# A helical minibinder against ribosomal protein uL13

The binder covers a patch of the bacterial large ribosomal subunit protein uL13 where helices form a hydrophobic floor, bordered by a strand, loops and many lysines and arginines.

Target sequence: MTTIERQTHKLDATDQILGRLATKIATLLRGRHKSSFVYHQDCGDAVIIANAKAIKVTGKKLAQKTYYRHSGYPGNLKEITLETMLEKHPDRVITLAVRNMLPKNRLRQHWMKRLTFKNDSNG

Starting binder, 78 residues: DEEDEEEVEKIVERLLEIAEKDKKEYKKAAKEVAKEYELDGLLEELEEFDENSEDAEVDIKIFTLVIGEFINFKLENQ

The two are predicted to dock like this:
């Protein structure tokens, strides 16, 4: 019987760059950081993300790009930057980024289940 | 690299312009970009994207942000 020891990693997203953090998360979820890594066995760890709202992106221009949300809407235009999406939906942004870093196979769904976010207060 | 950042900015701007006109056209264009840059995970999510949902505009912004970030990431690692 193969015994798989899973660790839980708590990572702080504050001022972390999305692509680089997603790469680190994916490595931990796959278990690729372990010397016992075997590609056909799920040896990955759990990852808990704290302060997901403070995540950053690689380029300042990318984060500041404005999405205009009106088509003929009168009144006060409210510009919404892509950076605002990091504040409003950080868990979805990080989850999508991590999913993009993981290989397409049957294990990916199991890896993604072990990614959680602390900002829900119930861990 | 300034040239890489400019390329990513143009792609993101183009996608957002398309999205303002037609969410179905955005889905098609975003999938083409994901294919071009080999963003397989994003392509899978875009295939399941419902452009008619209540959350479509939020989803579009999230997709576009992540697409841009990963194009930067791909260009950085060449």
């Amino acid at each position: 019987m193969t015994t798989i020891e899973r660790q839980t990693h708590k990572l702080d997203a504050t001022d972390q760059i999305l692509g680089r953090l997603a790469t680190k998360i994916a490595t931990l979820l796959r278990g690729r950081h372990k010397s016992s890594f075997v590609y056909h066995q799920d040896c990955g760890d759990a990852v808990i993300i704290a302060n997901a709202k403070a995540i950053k992106v690689t380029g300042k221009k990318l984060a500041q790009k404005t999405y205009y949300r009106h088509s003929g809407y009168p009144g006060n235009l409210k510009e919404i930057t892509l950076e605002t999406m990091l504040e409003k939906h950080p868990d979805r942004v990080i989850t999508l980024a991590v999913r993009n870093m993981l290989p397409k196979n049957r294990l990916r769904q199991h890896w993604m289940k072990r990614l959680t976010f602390k900002n829900d207060s119930n861990g | 690299d300034e040239e890489d950042e400019e390329e990513v900015e143009k792609i993101v701007e183009r996608l957002l312009e398309i999205a303002e006109k037609d969410k179905k056209e955005y889905k098609k264009a975003a999938k083409e970009v994901a294919k071009e840059y080999e963003l397989d995970g994003l392509l899978e999510e875009l295939e399941e994207f419902d452009e008619n949902s209540e959350d479509a505009e939020v989803d579009i912004k999230i997709f576009t942000l992540v697409i841009g970030e990963f194009i930067n990431f791909k260009l950085e690692n060449q």

Binder helix 4 lays I62, L65 and V66 across the floor, which includes target M85, L86, V93 and L96, and extends E69 toward target G19 and T58. Helix 1 runs past target K65 and Y67, while helix 3 meets target R99, N100 and K104.

All structures and binding outcomes here are model predictions, and experiments might disagree. Each variant is built on the incumbent, the best design so far, and compared with it. Mutations always refer to the binder.

## E13N+E20K+E69Q

After E13N+E20K+E69Q, the binder is predicted to bind more loosely. Position 13 loses its salt bridge to target K65, and position 20 its faint contact with the target strand. Binder Q69 still hydrogen-bonds to target T58, but no longer to the backbone of G19. These losses cannot be weighed separately, and the starting design stays.

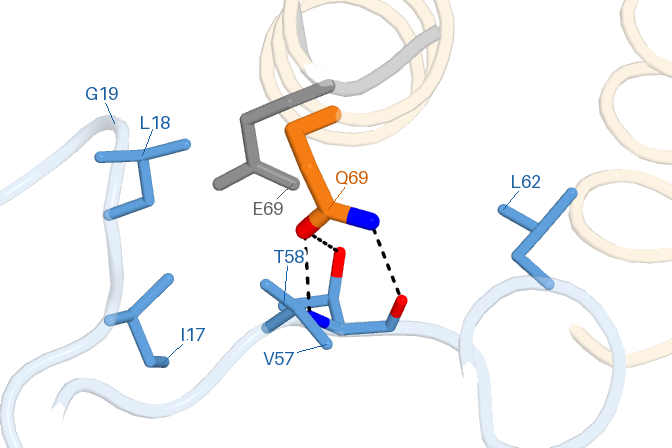
E69Q near target L18, G19, V57 and T58, with the old side chain gray, the new one orange and target residues blue. In every panel, a dashed line is a polar contact in that particular model; some don't hold up in repeat predictions, and the text doesn't count them.

## E44N+E45N+K61D

Here E44N+E45N+K61D is examined. Predicted binding is greatly diminished, and the binder has no reliable placement. In the incumbent, E44 and E45 form salt bridges with target K104, R108 and R99, while binder K61 lies against target Y67, L82 and M85. Removing those acids and putting a short carboxylate beside nonpolar groups could both be costly.

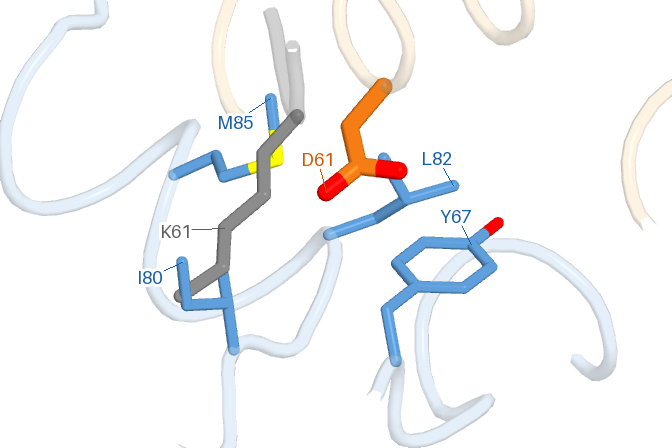
K61D beside target Y67, I80, L82 and M85.

## G41A+V58E+K61M

Should G41A+V58E+K61M be adopted, the target is expected to be held more tightly. Binder A41 rests against target N100, where glycine made a backbone hydrogen bond. Valine 58 simply touched target H89, whereas glutamate hydrogen-bonds to it, contacts M85 and forms a salt bridge with K88. Binder M61 keeps the lysine's neighbors and adds target I80, plausibly suiting this greasy patch by being long but uncharged.

No single mutation can take the credit, and all three enter the new incumbent.

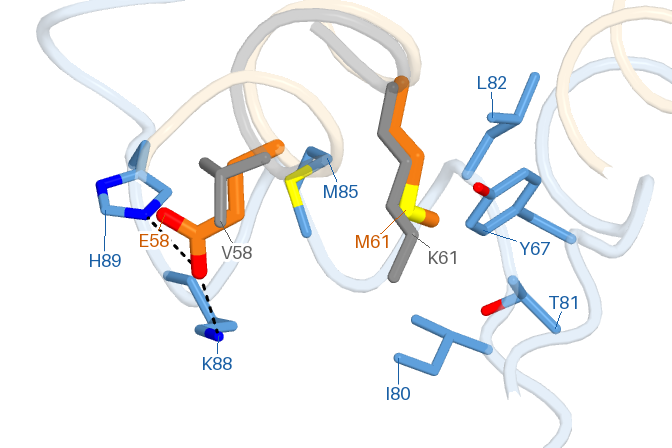
K61M and V58E among target Y67, I80, L82, M85, K88 and H89.

## I62E

After I62E, the binder is expected to bind far more loosely, and its position on the target becomes uncertain. The isoleucine sits among target M85, H89, R92 and V93. Despite the nearby arginine, burying a carboxylate here probably costs too much in lost hydration and packing.

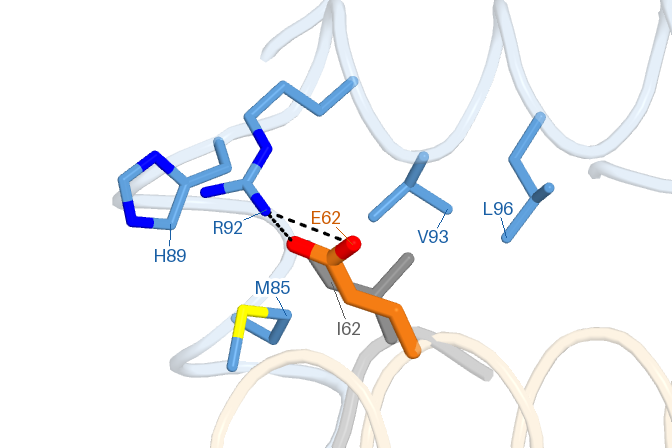
I62E with target M85, H89, R92, V93 and L96.

## L42N

With L42N, modelled binding is sharply diminished, and no trustworthy complex emerges. The leucine leans on target N100 and hydrogen-bonds to it through the backbone. Asparagine is a poor helix former and may disturb that local geometry, though no new contacts are available to check this.

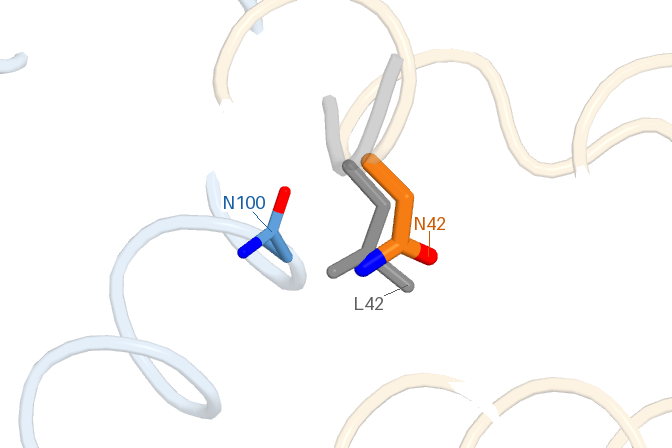
L42N near target N100, with the variant laid onto the earlier design's pose.

## E13Y+A19V+I62S

Should E13Y+A19V+I62S be adopted, the predicted hold on the target will be far weaker, without a dependable binding arrangement. The mutations remove an acid paired with target K65, enlarge a residue that grazes target Y67, and put a small polar side chain on the hydrophobic floor. Given I62E, the serine is the leading suspect, but it is not isolated.

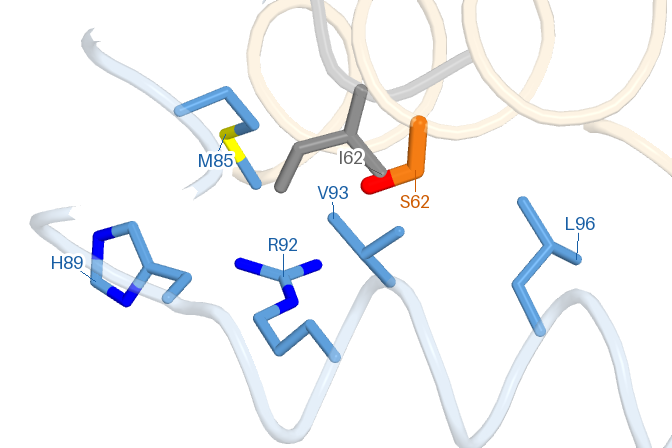
I62S facing target M85, H89, R92, V93 and L96.

## E7F

After E7F, the binder is predicted to bind tighter. Neither glutamate nor phenylalanine at this helix 1 position makes lasting contact with the target, so the contacts do not explain the gain. E7F joins the incumbent.

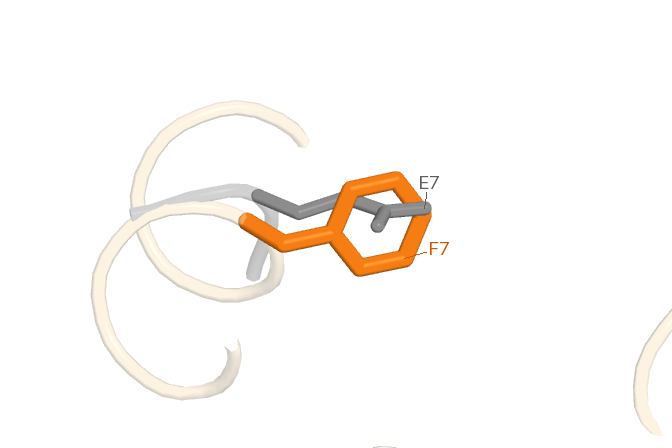
E7F, with no target residue close enough to be drawn.

## E44Q+I62W+E76I

Here E44Q+I62W+E76I is examined. Computed binding falls steeply, and the binder cannot be placed with confidence. Position 44 gives up the charge that paired with target R99, K104 and R108, while the original E76 only brushes target T58. Tryptophan may be too bulky for the isoleucine's niche, although the accompanying mutations leave that unproven.

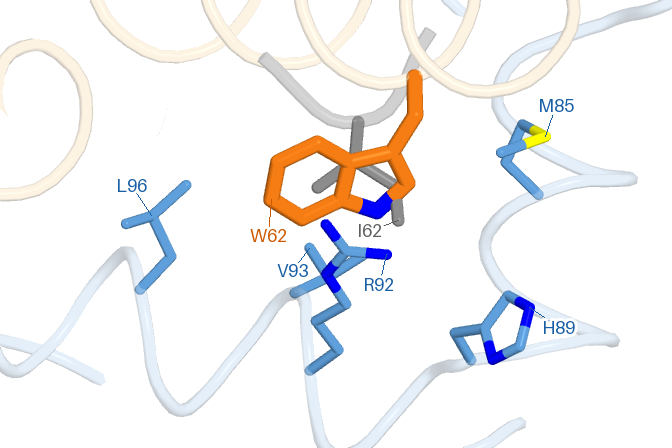
I62W amid target M85, H89, R92, V93 and L96.

## E20K

Should E20K be adopted, the target is predicted to be held about equally tightly. The glutamate contacts target Y67 and Y68 and hydrogen-bonds to the Y68 backbone, whereas lysine only skims both. This edge contact therefore seems dispensable. With no clear gain, the incumbent keeps E20.

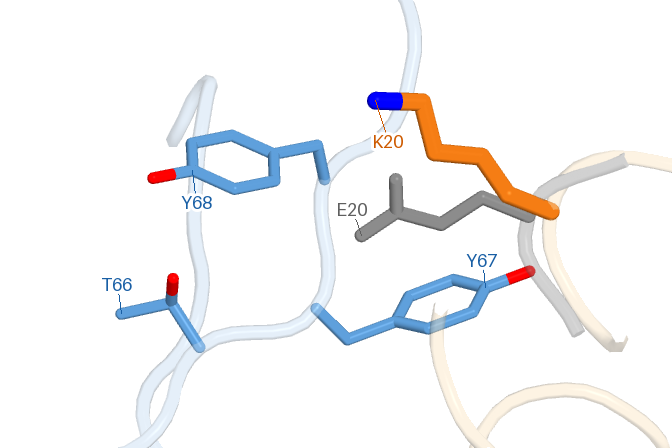
E20K alongside target T66, Y67 and Y68.

## L16F+A41S+E76M

After L16F+A41S+E76M, the binder is predicted to bind much more loosely, with no settled position on the target. Binder L16 fits against target K65, Y67 and L82, and binder A41 against target R99 and N100, while position 76 is peripheral. A rigid ring might crowd the first site, or serine might destabilize helix 3. This variant cannot distinguish the two.

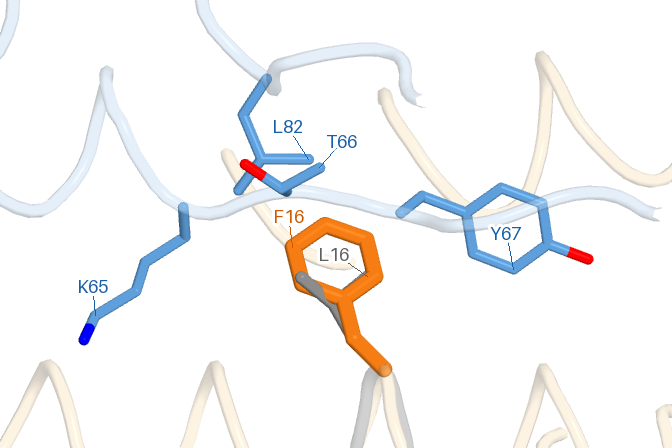
L16F near target K65, T66, Y67 and L82, with the variant laid onto the earlier design's pose.

## E69H

With E69H, predicted binding is greatly diminished, and the modelled complex becomes unreliable. The glutamate nestles against target L18 and V57 while hydrogen-bonding to the G19 backbone and to both backbone and side chain of T58. A carboxylate can accept hydrogen bonds from several directions at once, an arrangement that histidine's ring probably cannot reproduce.

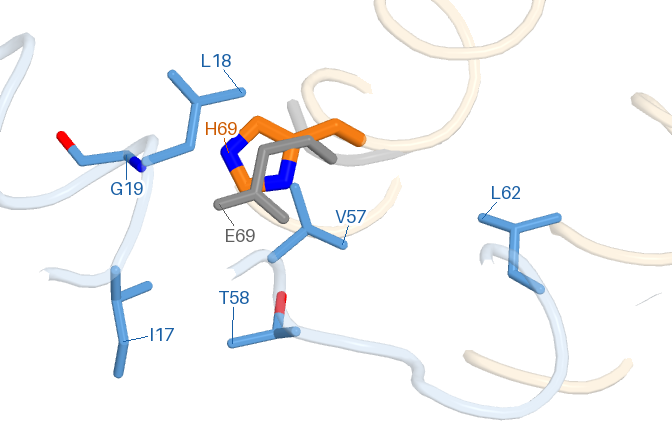
E69H beside target L18, G19, V57 and T58.

## L16G+L42I+E69W

Should L16G+L42I+E69W be adopted, the target is expected to be held far more weakly. Glycine 16 retains only a trace of the leucine's packing, at target Y67. Binder I42 touches target N100 but loses the backbone hydrogen bond to it, along with the contact with L96. Binder W69 reaches target L18, G19, L82 and A97, yet makes none of the glutamate's hydrogen bonds. Each of these losses could contribute.

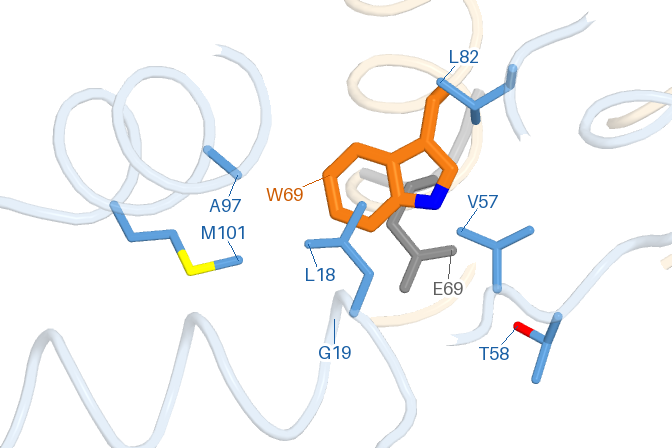
E69W among target L18, G19, T58, L82 and A97.

## L42T

After L42T, the binder is expected to bind tighter. Threonine gives up the leucine's contact with target L96, but keeps the backbone hydrogen bond to target N100 and adds one from its hydroxyl. Elsewhere, binder E45 gains a salt bridge to target R92 and binder F73 reaches target T23, while binder F70 leaves target A97.

Since asparagine fares badly here, polarity alone is not the explanation, and the exact placement of the hydroxyl probably matters. L42T is carried forward.

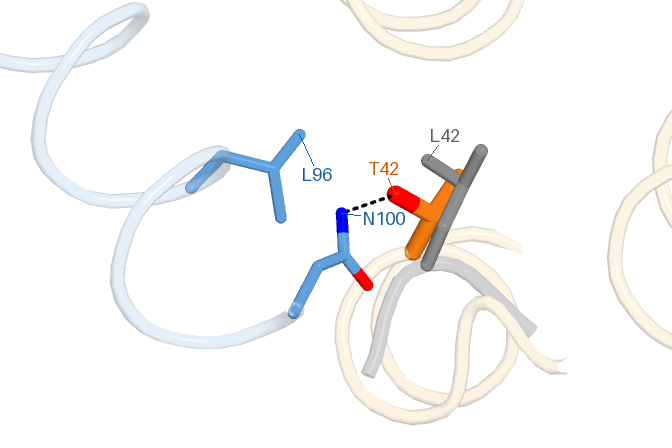
L42T next to target L96 and N100.

## G68F

Here G68F is examined. Binding is predicted to be diminished by it. Glycine in this helix 4 position scarcely reaches target L62, whereas phenylalanine covers target V57, T58, G59 and L62. Helix 1 contacts shift, however: binder V12 loses target K65, and binder L16 loses target L82. The ring may gain its contacts by displacing its neighbors.

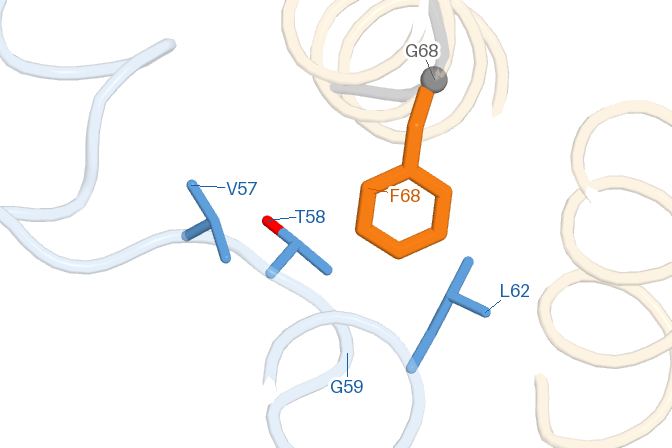
G68F against target V57, T58, G59 and L62.

## E13D

Should E13D be adopted, the expected hold on the target will be about the same. The shorter acid preserves both the packing and the salt bridge with target K65, perhaps because lysine is flexible enough to follow it. Binder F73 loses target T23 at no evident cost. The incumbent retains E13.

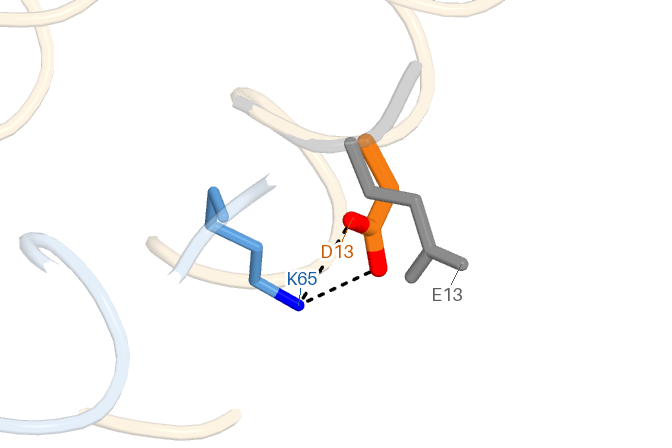
E13D beside target K65.

## E9A+E13N+E69Q

After E9A+E13N+E69Q, the binder is predicted to bind more loosely. Binder E9 and E13 both pair with target K65, and neither replacement can form a salt bridge. Binder Q69 again keeps its hydrogen bonds to target T58 and loses the one to G19. Lost charge at either site could account for the decline.

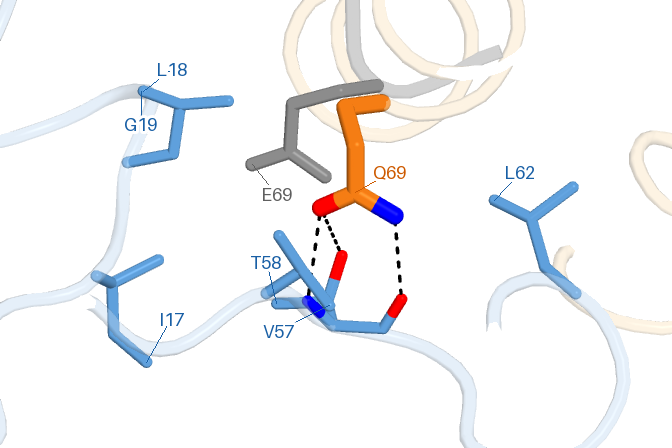
E69Q with target I17, L18, G19, V57, T58 and L62.

## E20K+I67M+E69Q

With E20K+I67M+E69Q, modelled binding is diminished. E20K alone makes little difference on an earlier incumbent, and position 67 has no persistent target contact with either side chain. Suspicion thus falls on Q69, which once more lacks the hydrogen bond to target G19, plausibly because an amide swaps an accepting oxygen for a donating nitrogen. An indirect effect of M67 remains possible.

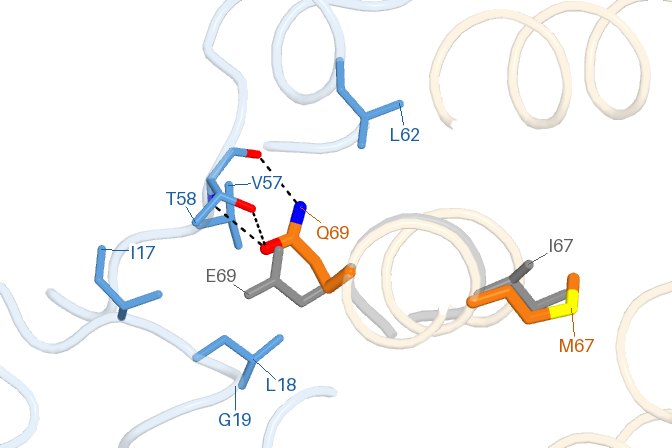
E69Q and I67M, shown with target L18, G19, V57 and T58.

## L39Y

Should L39Y be adopted, the target is expected to be held more weakly. Both side chains at this binder loop position touch target N100, so the local contact does not explain the result. Binder F70 gains contacts, but helix 1 loses some, including the salt bridge from E9 to target K65. The larger ring may shift how the whole binder sits, and the incumbent keeps L39.

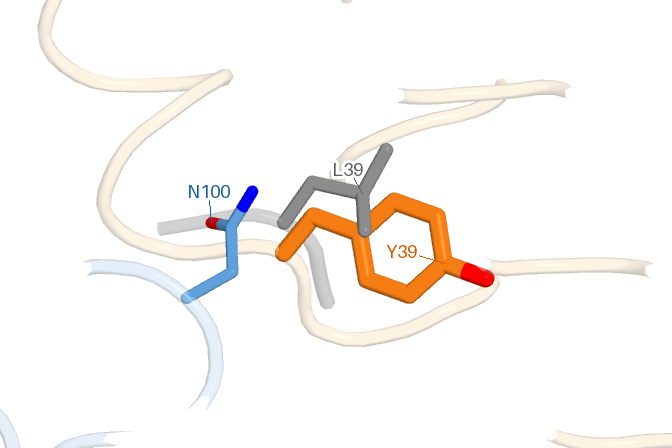
L39Y near target N100.

## The design with E7F+G41A+L42T+V58E+K61M

The best design overall carries E7F+G41A+L42T+V58E+K61M. It is predicted to bind far better than the starting design, and its interface is modelled with confidence.

Final sequence: DEEDEEFVEKIVERLLEIAEKDKKEYKKAAKEVAKEYELDATLEELEEFDENSEDAEEDIMIFTLVIGEFINFKLENQ

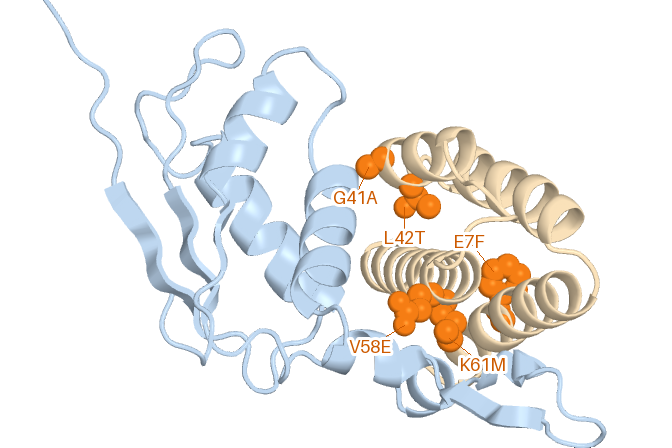
The whole final complex, with the target pale blue, the binder pale orange and side chains that differ from the start as orange spheres.

## What this target wants from a binder

The predictions favor a hydrophobic face on helix 4, with M61, I62, L65 and V66 covering the target's floor. Position 62 appears to need a medium-sized nonpolar side chain: glutamate fares very badly alone, as do variants containing serine or tryptophan. At position 69 they favor glutamate, hydrogen-bonded to target G19 and T58. Every variant replacing it does worse, although only histidine is tested alone.

Around this center, the favored design meets basic residues with acids. Binder E9 and E13 pair with target K65, binder E58 with target K88, and binder E44, E45 and D59 with the cluster of target R92, R99, K104 and R108. Beside target N100, the predictions prefer threonine at binder position 42 and strongly disfavor asparagine. They also favor F7, for reasons the contacts do not reveal, and tolerate aspartate at 13 and lysine at 20.

The predictions argue against aromatic bulk at binder positions 39 and 68, even where it adds contacts. Less certainly, since the evidence comes from combined mutations, they also argue against replacing L16 or neutralizing the acids that face the target's basic rim.